# Nanobody mutations against a Stenotrophomonas DUF6869 protein

The target is a DUF6869 domain-containing protein from Stenotrophomonas.

Target sequence: MEFLDRHALASAWVALQSATDGSALQSDSQWSAIQLNMMCIEDPEQAWGSVVEIFELSSDPWVLENLGAGPVETLLGLHGQFALNAIESYMSEKKAFLVVLTHVWRDALSPEVAQGLTSLTKRR

Starting nanobody, numbered sequentially along the chain: EVQLVESGGGLVQPGRSLTLSCAASGFAVSGYIMGWYRQAPGKQRELVAAIQGGATLYADSVKGRFTISRDNAKNSIYLQMNSLRPEDTALYYCAAYSSGTGAKYWGQGTQVTVSS

Computed backbone of the complex, before any changes:
């Protein structure tokens, strides 16, 4: 499956988080939610690249909360070892990403993945 | 109990149309990401189309020919398949994804065979 380019997806996803129900902004941006969700399911590598792009585009606490509780949690739930490896690698250079992980619901994860995530956060 | 039941498959000639249906029970389709997947002999299962809220997504191989839709009152999704090709021959599955539990549910599949 071919997805739209990473920057366009990330920009639309960020914009969607502030869109009011029924607005033109919502209508123009909501495609990004289904595309990122389907990428998390079907192509975790591209989904992770989009997560990184979103993190680098926005420092808005609401965006970062939704990033953690949304696609990051989904990646951890569906592709746990892949997601743990990707997070570990990224955080070796971008420790600020830790804030996103605080919004992941550990109860939604397998015990093994939840333990791995805890280990990553404790190394700091 | 979550169930997804596909129907509408069959043998059709190339260039013809077919509509697949998927009836869901045990959850409301409006609260899930719903999708159609297919698996041809000797190939891996692939996503064909997905629907969430007001948004849809299609595989490039079916864009312009297939349309996914949802009817919340009937708790069902559909796949309208136009201009069918032999390459569309596959077992077609309905799927549901719940981000809250990480769970993915599958139907049993319905066979579509496109042959002259």
């Amino acid at each position: 499956m071919e997805f739209l380019d990473r920057h366009a997806l990330a920009s639309a996803w960020v914009a969607l988080q502030s869109a009011t129900d029924g607005s033109a902004l919502q209508s123009d941006s909501q495609w990004s939610a289904i595309q990122l969700n389907m990428m998390c399911i079907e192509d975790p590598e591209q989904a992770w690249g989009s997560v990184v792009e979103i993190f680098e585009l926005s420092s808005d606490p609401w965006v970062l909360e939704n990033l953690g509780a949304g696609p990051v949690e989904t990646l951890l739930g569906l592709h746990g070892q892949f997601a743990l490896n990707a997070i570990e690698s990224y955080m070796s250079e971008k420790k600020a990403f830790l804030v996103v992980l605080t919004h992941v619901w550990r109860d939604a994860l397998s015990p093994e993945v939840a333990q791995g995530l805890t280990s990553l956060t404790k190394r700091r | 109990e979550v169930q997804l039941v596909e129907s509408g498959g069959g043998l059709v000639q190339p260039g013809r149309s077919l509509t697949l249906s998927c009836a869901a029970s045990g959850f409301a389709v409006s609260g899930y990401i719903m999708g159609w997947y297919r698996q041809a002999p000797g190939k891996q299962r692939e996503l064909v189309a997905a629907i969430q809220g007001g948004a849809t997504l299609y595989a490039d191989s079916v864009k312009g020919r297939f349309t996914i839709s949802r009817d919340n009152a009937k708790n069902s999704i559909y796949l309208q398949m136009n201009s069918l090709r032999p390459e569309d021959t596959a077992l077609y599955y309905c799927a549901a994804y719940s981000s809250g539990t990480g769970a993915k549910y599958w139907g049993q599949g319905t066979q579509v065979t496109v042959s002259s």

All structures here are computer models, and the effects on binding are predicted from them rather than measured.

## 1. T56V

What happens when T56V replaces a hydroxyl with a methyl group in the binder's CDR2?

The mutation is predicted to be neutral, so the starting design remains the incumbent. Threonine and valine are similar in shape, and both only graze target I34, which suggests that the hydroxyl contributes little.

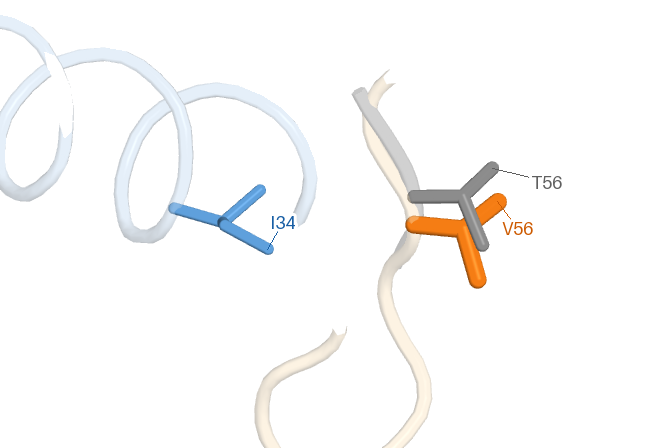
T56V beside target I34, with the old side chain in gray, the new one in orange and target residues in blue. In every panel, a dashed line is a polar contact in that particular model; only those that persist from model to model count as bonds in the text.

## 2. I33K

How does the binder respond to a positive charge in CDR1, through I33K?

Predicted binding is greatly reduced, and the incumbent stays. Binder I33 rests against target N37, whereas the lysine design cannot be placed reliably. A likely reason is the cost of drawing a charged group out of water without a nearby partner.

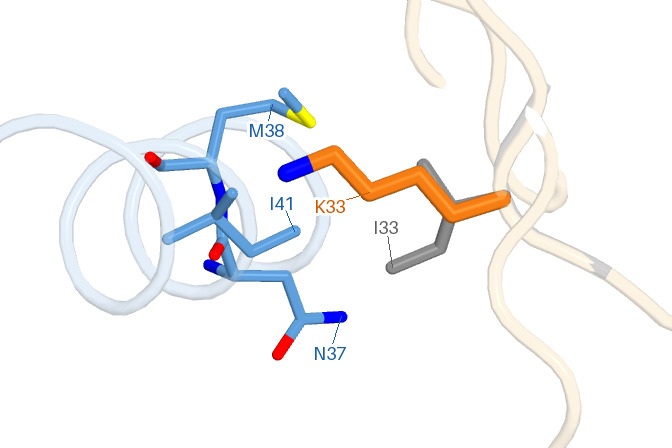
I33K laid onto the earlier design's pose, with target N37, M38 and I41.

## 3. Q52N

Q52N keeps an amide in CDR2 but shortens the side chain by one carbon. What is the effect?

The predicted effect is strongly negative, so Q52 is kept. The glutamine lies against target I34 and hydrogen-bonds to target N37, while the asparagine design has no dependable pose. The shorter side chain may be unable to make both contacts.

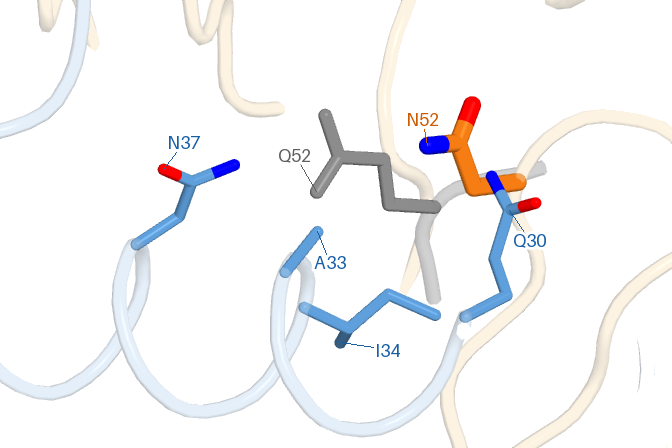
Q52N with target Q30, A33, I34 and N37.

## 4. Q52M

What about Q52M, which roughly preserves the length but removes the amide?

This design underperforms in silico, though less severely, and is set aside. Its pose is uncertain. Methionine could plausibly still cover target I34, but it cannot reproduce the amide's hydrogen bond to target N37.

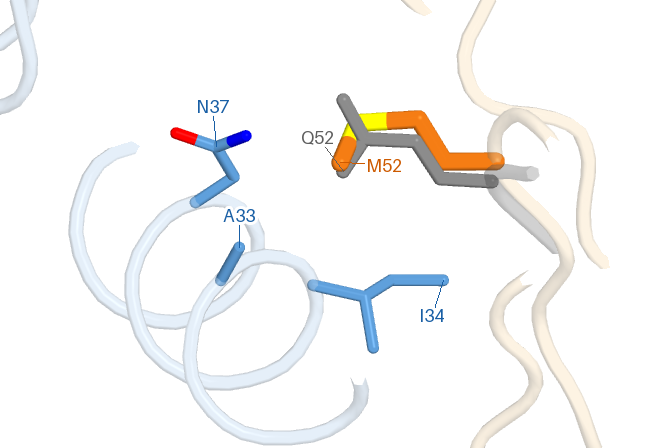
Q52M with target A33, I34 and N37.

## 5. G100I

What follows when G100I puts a branched side chain on a CDR3 glycine?

G100I is predicted to be beneficial, and this design becomes the incumbent. The position stays peripheral: glycine brushes target A108, and isoleucine brushes target L78. The pose shifts, however. Binder I33 gains contact with target M38, and binder L57 with target W31 and Q35. Meanwhile, binder Y37 loses its hydrogen bond and packing with target E42, and binder L47 leaves target M1. The benefit may therefore be indirect, with a less flexible loop favoring a different seating.

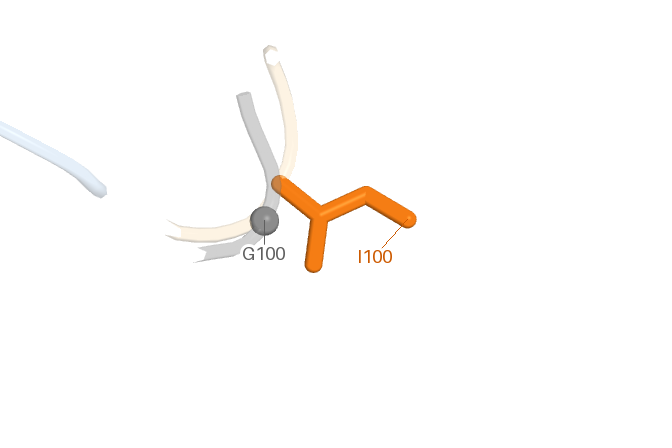
G100I with the old binder laid onto the new pose and no target residue near enough to draw.

## 6. S99L

How does S99L, a change from small and polar to larger and hydrophobic, fare next door in CDR3?

Predicted binding is greatly improved, and the incumbent now carries S99L+G100I. Serine only skims target I41, T74 and L78, whereas leucine settles against target N37 and I41. It probably fills space that serine leaves open, covering nonpolar surface on the target helix.

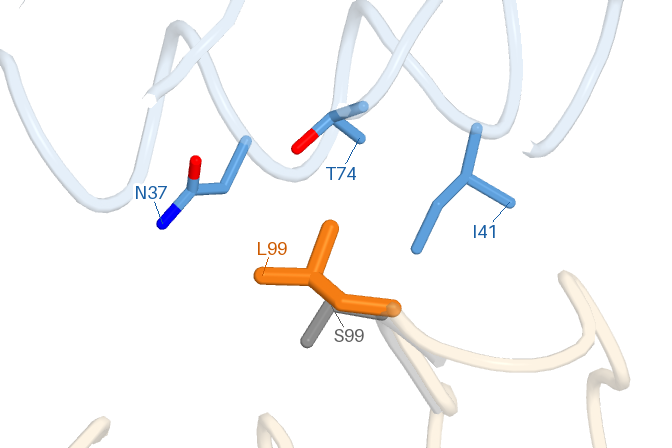
S99L with target N37, I41 and T74.

## 7. G54D

What does a negative charge do in CDR2, introduced by G54D?

Predicted binding is essentially unchanged, and the mutation is not carried forward. Aspartate, like glycine, makes only glancing contact with target Q30, so its charge can probably remain in water.

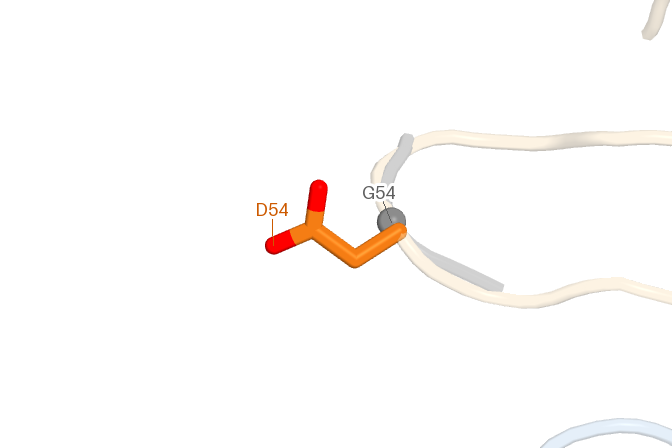
G54D, with no target residue close enough to be shown.

## 8. A50E+Y97M

What comes of pairing a CDR2 mutation with a CDR3 mutation in A50E+Y97M?

The pair is predicted to be strongly deleterious and is dropped. In the incumbent, A50 lightly touches target I34 and M38, while Y97 lies across target M38, I41 and E42 and hydrogen-bonds to E42. The new design yields no reliable pose. Glutamate may fit poorly beside hydrophobic residues, and methionine gives up the tyrosine's ring and hydroxyl, but the two effects cannot be separated.

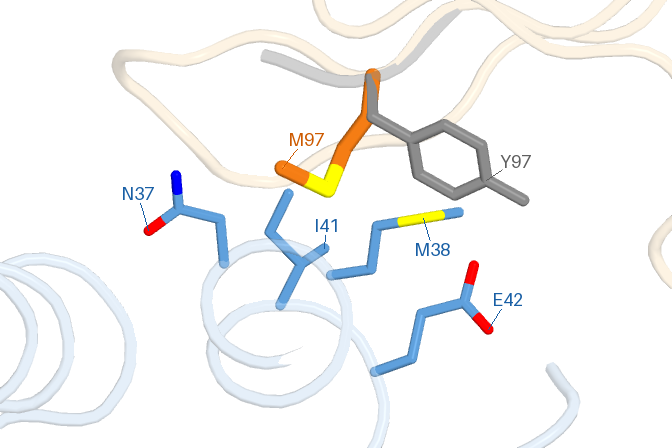
Y97M, with the variant laid onto the earlier design's pose, beside target N37, M38, I41 and E42.

## 9. Q52T

How does the short, polar side chain of Q52T compare with glutamine?

It is predicted to impair binding severely, leaving the incumbent in place. No convincing pose emerges. Threonine can form hydrogen bonds, but it probably lacks the reach to lie along target I34 and meet target N37. Together with asparagine and methionine, it suggests that this position needs both length and a polar tip.

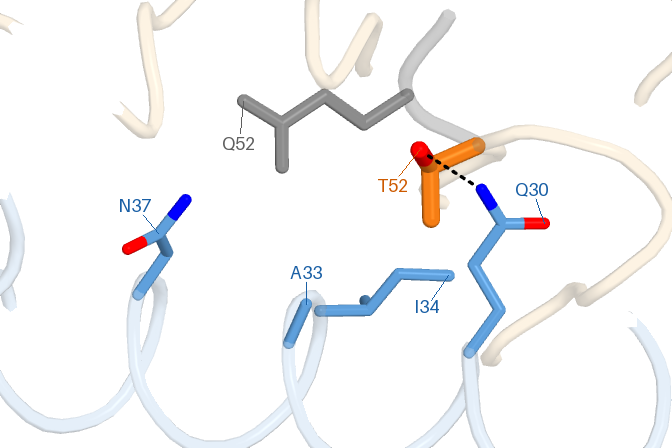
Q52T with target Q30, A33, I34 and N37.

## 10. L57S

What is the result of exchanging a CDR2 leucine for serine in L57S?

The design underperforms badly in silico, and L57 is retained. Leucine nestles against target W31, I34 and Q35, while the serine design cannot be positioned with confidence. Serine is presumably too small and polar to cover this largely hydrophobic patch.

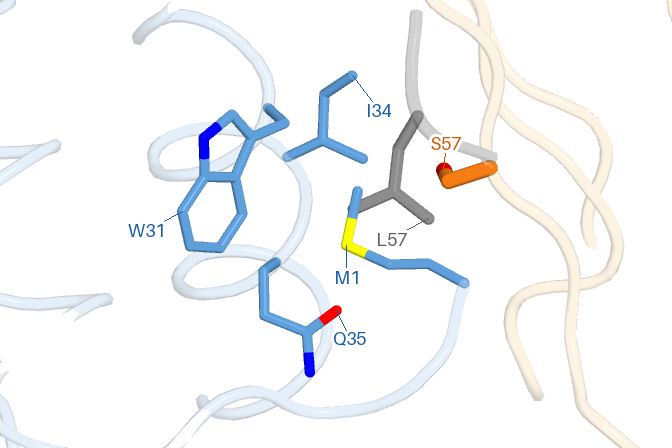
L57S with target M1, W31, I34 and Q35.

## 11. A59V

Does the added bulk of A59V, farther along CDR2, make a difference?

The predicted effect is neutral, so the incumbent stands. Neither alanine nor valine keeps a consistent contact with the target, which fits a position outside the interface.

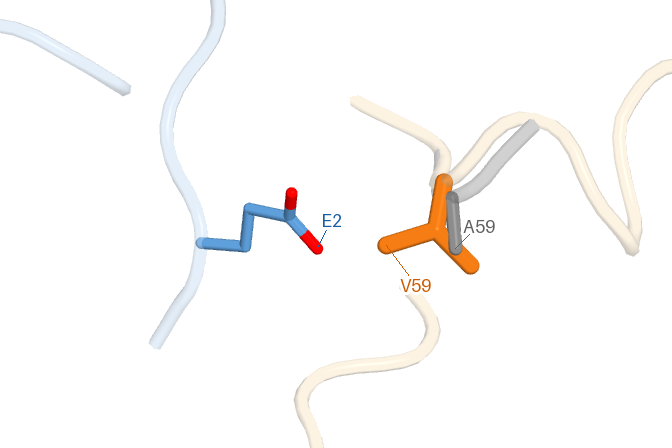
A59V with target E2.

## 12. L57I

L57I keeps the size and hydrophobicity of this CDR2 side chain but moves its branch. How does it fare?

Predicted binding is sharply reduced, and leucine stays. Isoleucine still contacts target W31, I34 and Q35 and adds target M1, so the contacts do not explain the loss. Branching next to the backbone might strain the local fit, but that is conjecture.

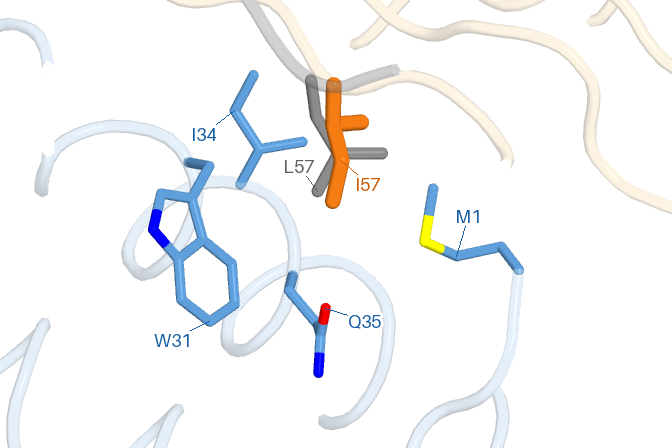
L57I with target M1, W31, I34 and Q35.

## 13. Y97D+L99I

What happens when two CDR3 residues change together in Y97D+L99I?

The predicted effect is large and negative, and neither mutation is kept. The incumbent's Y97 covers target M38, I41 and E42, and its L99 meets target N37 and I41; the new design has no trustworthy pose. Aspartate would remove nonpolar surface and might repel target E42, while isoleucine reshapes the contact with I41. Either or both could be responsible.

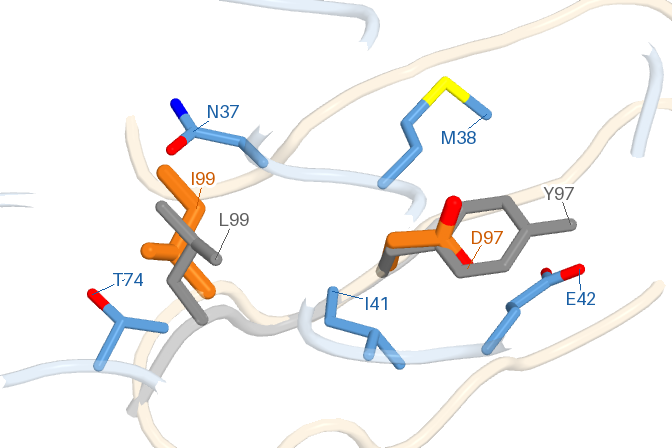
Y97D+L99I laid onto the earlier design's pose, with target N37, M38, I41, E42 and T74.

## 14. A55G+Y97L

A55G+Y97L removes a methyl group in CDR2 and replaces the CDR3 tyrosine with leucine. What is the outcome?

This design outperforms the incumbent in silico and replaces it, with both mutations carried forward. Binder L97 keeps the tyrosine's packing against target M38, I41 and E42, without the hydrogen bond. Binder G55 only grazes target Q30 and I34, where alanine sits more snugly, and binder A50 gains packing with target M38. The smaller side chains may let the surfaces settle together, although neither mutation can be credited alone. The tyrosine's hydrogen bond appears dispensable in this setting.

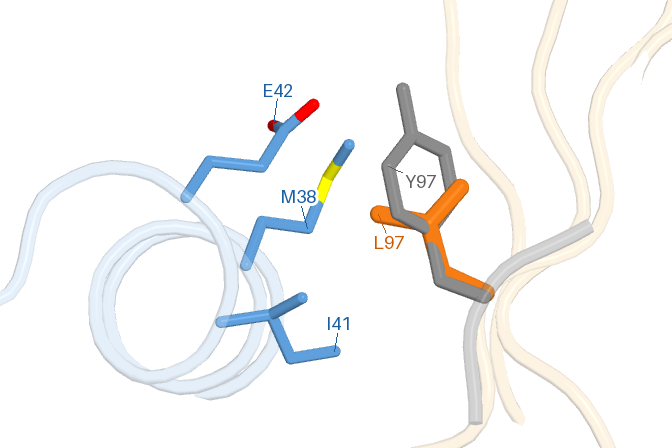
Y97L with target M38, I41 and E42.

## 15. S98V

What does S98V do between the binder's two CDR3 leucines?

It is predicted to impair binding, so S98 remains. Serine and valine both make only marginal contact with target I41, but in the valine design binder I33 loses its packing against target N37. The cost may be indirect, perhaps through a change in loop shape.

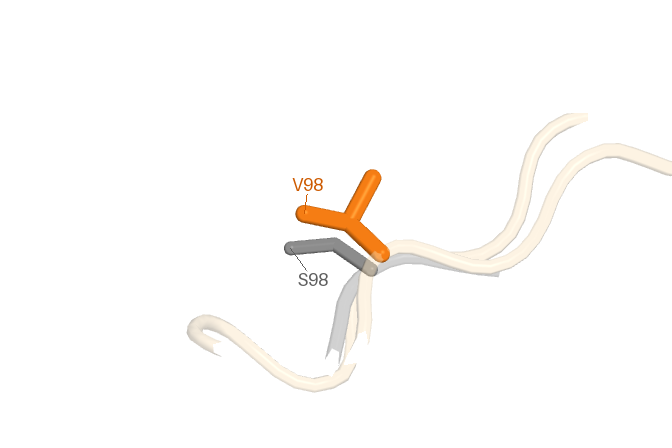
S98V, with no target residue near enough to draw.

## 16. I33L

How does I33L, which swaps the CDR1 isoleucine for its isomer, affect the design?

The mutation is predicted to be highly deleterious, and the incumbent holds. Leucine keeps the contacts with target N37 and M38 and adds target I34, while binder A50 loses its packing with M38. The new shape may disturb the fit around that methionine, though the contacts hardly account for so large a drop.

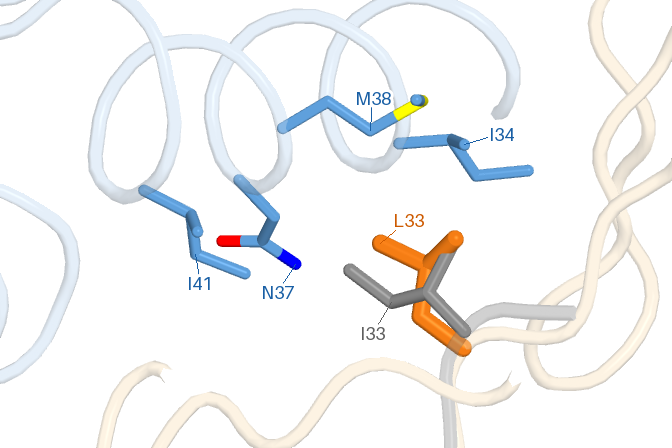
I33L with target I34, N37, M38 and I41.

## 17. A50Y+L57D

What results when A50Y+L57D brings an aromatic ring and an acid into CDR2?

Predicted binding is much reduced, and the pair is discarded. Binder A50 sits against target M38, and binder L57 against target W31, I34 and Q35, whereas the new design cannot be placed with any certainty. Tyrosine may be too large for the alanine's space, and aspartate would bring charge to a mostly nonpolar patch. Their separate contributions are unknown.

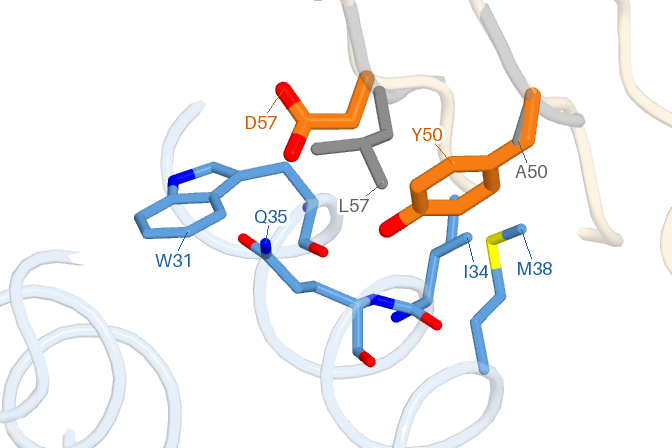
A50Y+L57D laid onto the earlier design's pose, with target W31, I34, Q35 and M38.

## What the target wants from a binder

The best design overall carries A55G+Y97L+S99L+G100I. It far outperforms the starting nanobody in silico, and its interface is modelled with confidence.

Final sequence: EVQLVESGGGLVQPGRSLTLSCAASGFAVSGYIMGWYRQAPGKQRELVAAIQGGGTLYADSVKGRFTISRDNAKNSIYLQMNSLRPEDTALYYCAALSLITGAKYWGQGTQVTVSS

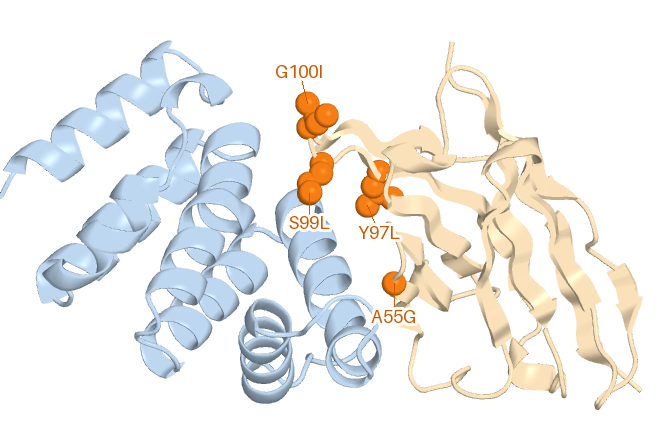
The whole final complex, with the target in pale blue, the binder in pale orange and side chains that differ from the start as orange spheres.

The predictions favor a closely fitted, mostly hydrophobic surface along the target's helical stretch from W31 to E42. In CDR3, that means leucine at 99, against target N37, I41 and T74, and a sizeable nonpolar side chain at 97, against target M38, I41 and E42, with leucine doing best when paired with glycine at 55. Isoleucine at binder position 100 seems to help indirectly.

In the other loops, the predictions favor isoleucine at 33 against target N37 and M38, and leucine at 57 against target W31, I34 and Q35. Glutamine at 52, which lies along target I34 and hydrogen-bonds to N37, outranks every replacement tried. A small residue probably suits binder position 50 beside target M38, although larger ones appear only in paired mutations. Around this core, binder L47 meets target M38, binder K104 lies against target I41 and E42, and binder Y37 again hydrogen-bonds to target E42 in the final model.

The predictions argue against adding charge to the nonpolar core, shortening binder Q52 or removing its amide, and placing valine at binder position 98. Even exchanging leucine and isoleucine at binder positions 33 or 57 is predicted to be costly, so shape appears to matter as well as hydrophobicity. The mutations tried at binder positions 54, 56 and 59, at or beyond the edge of the interface, make little predicted difference.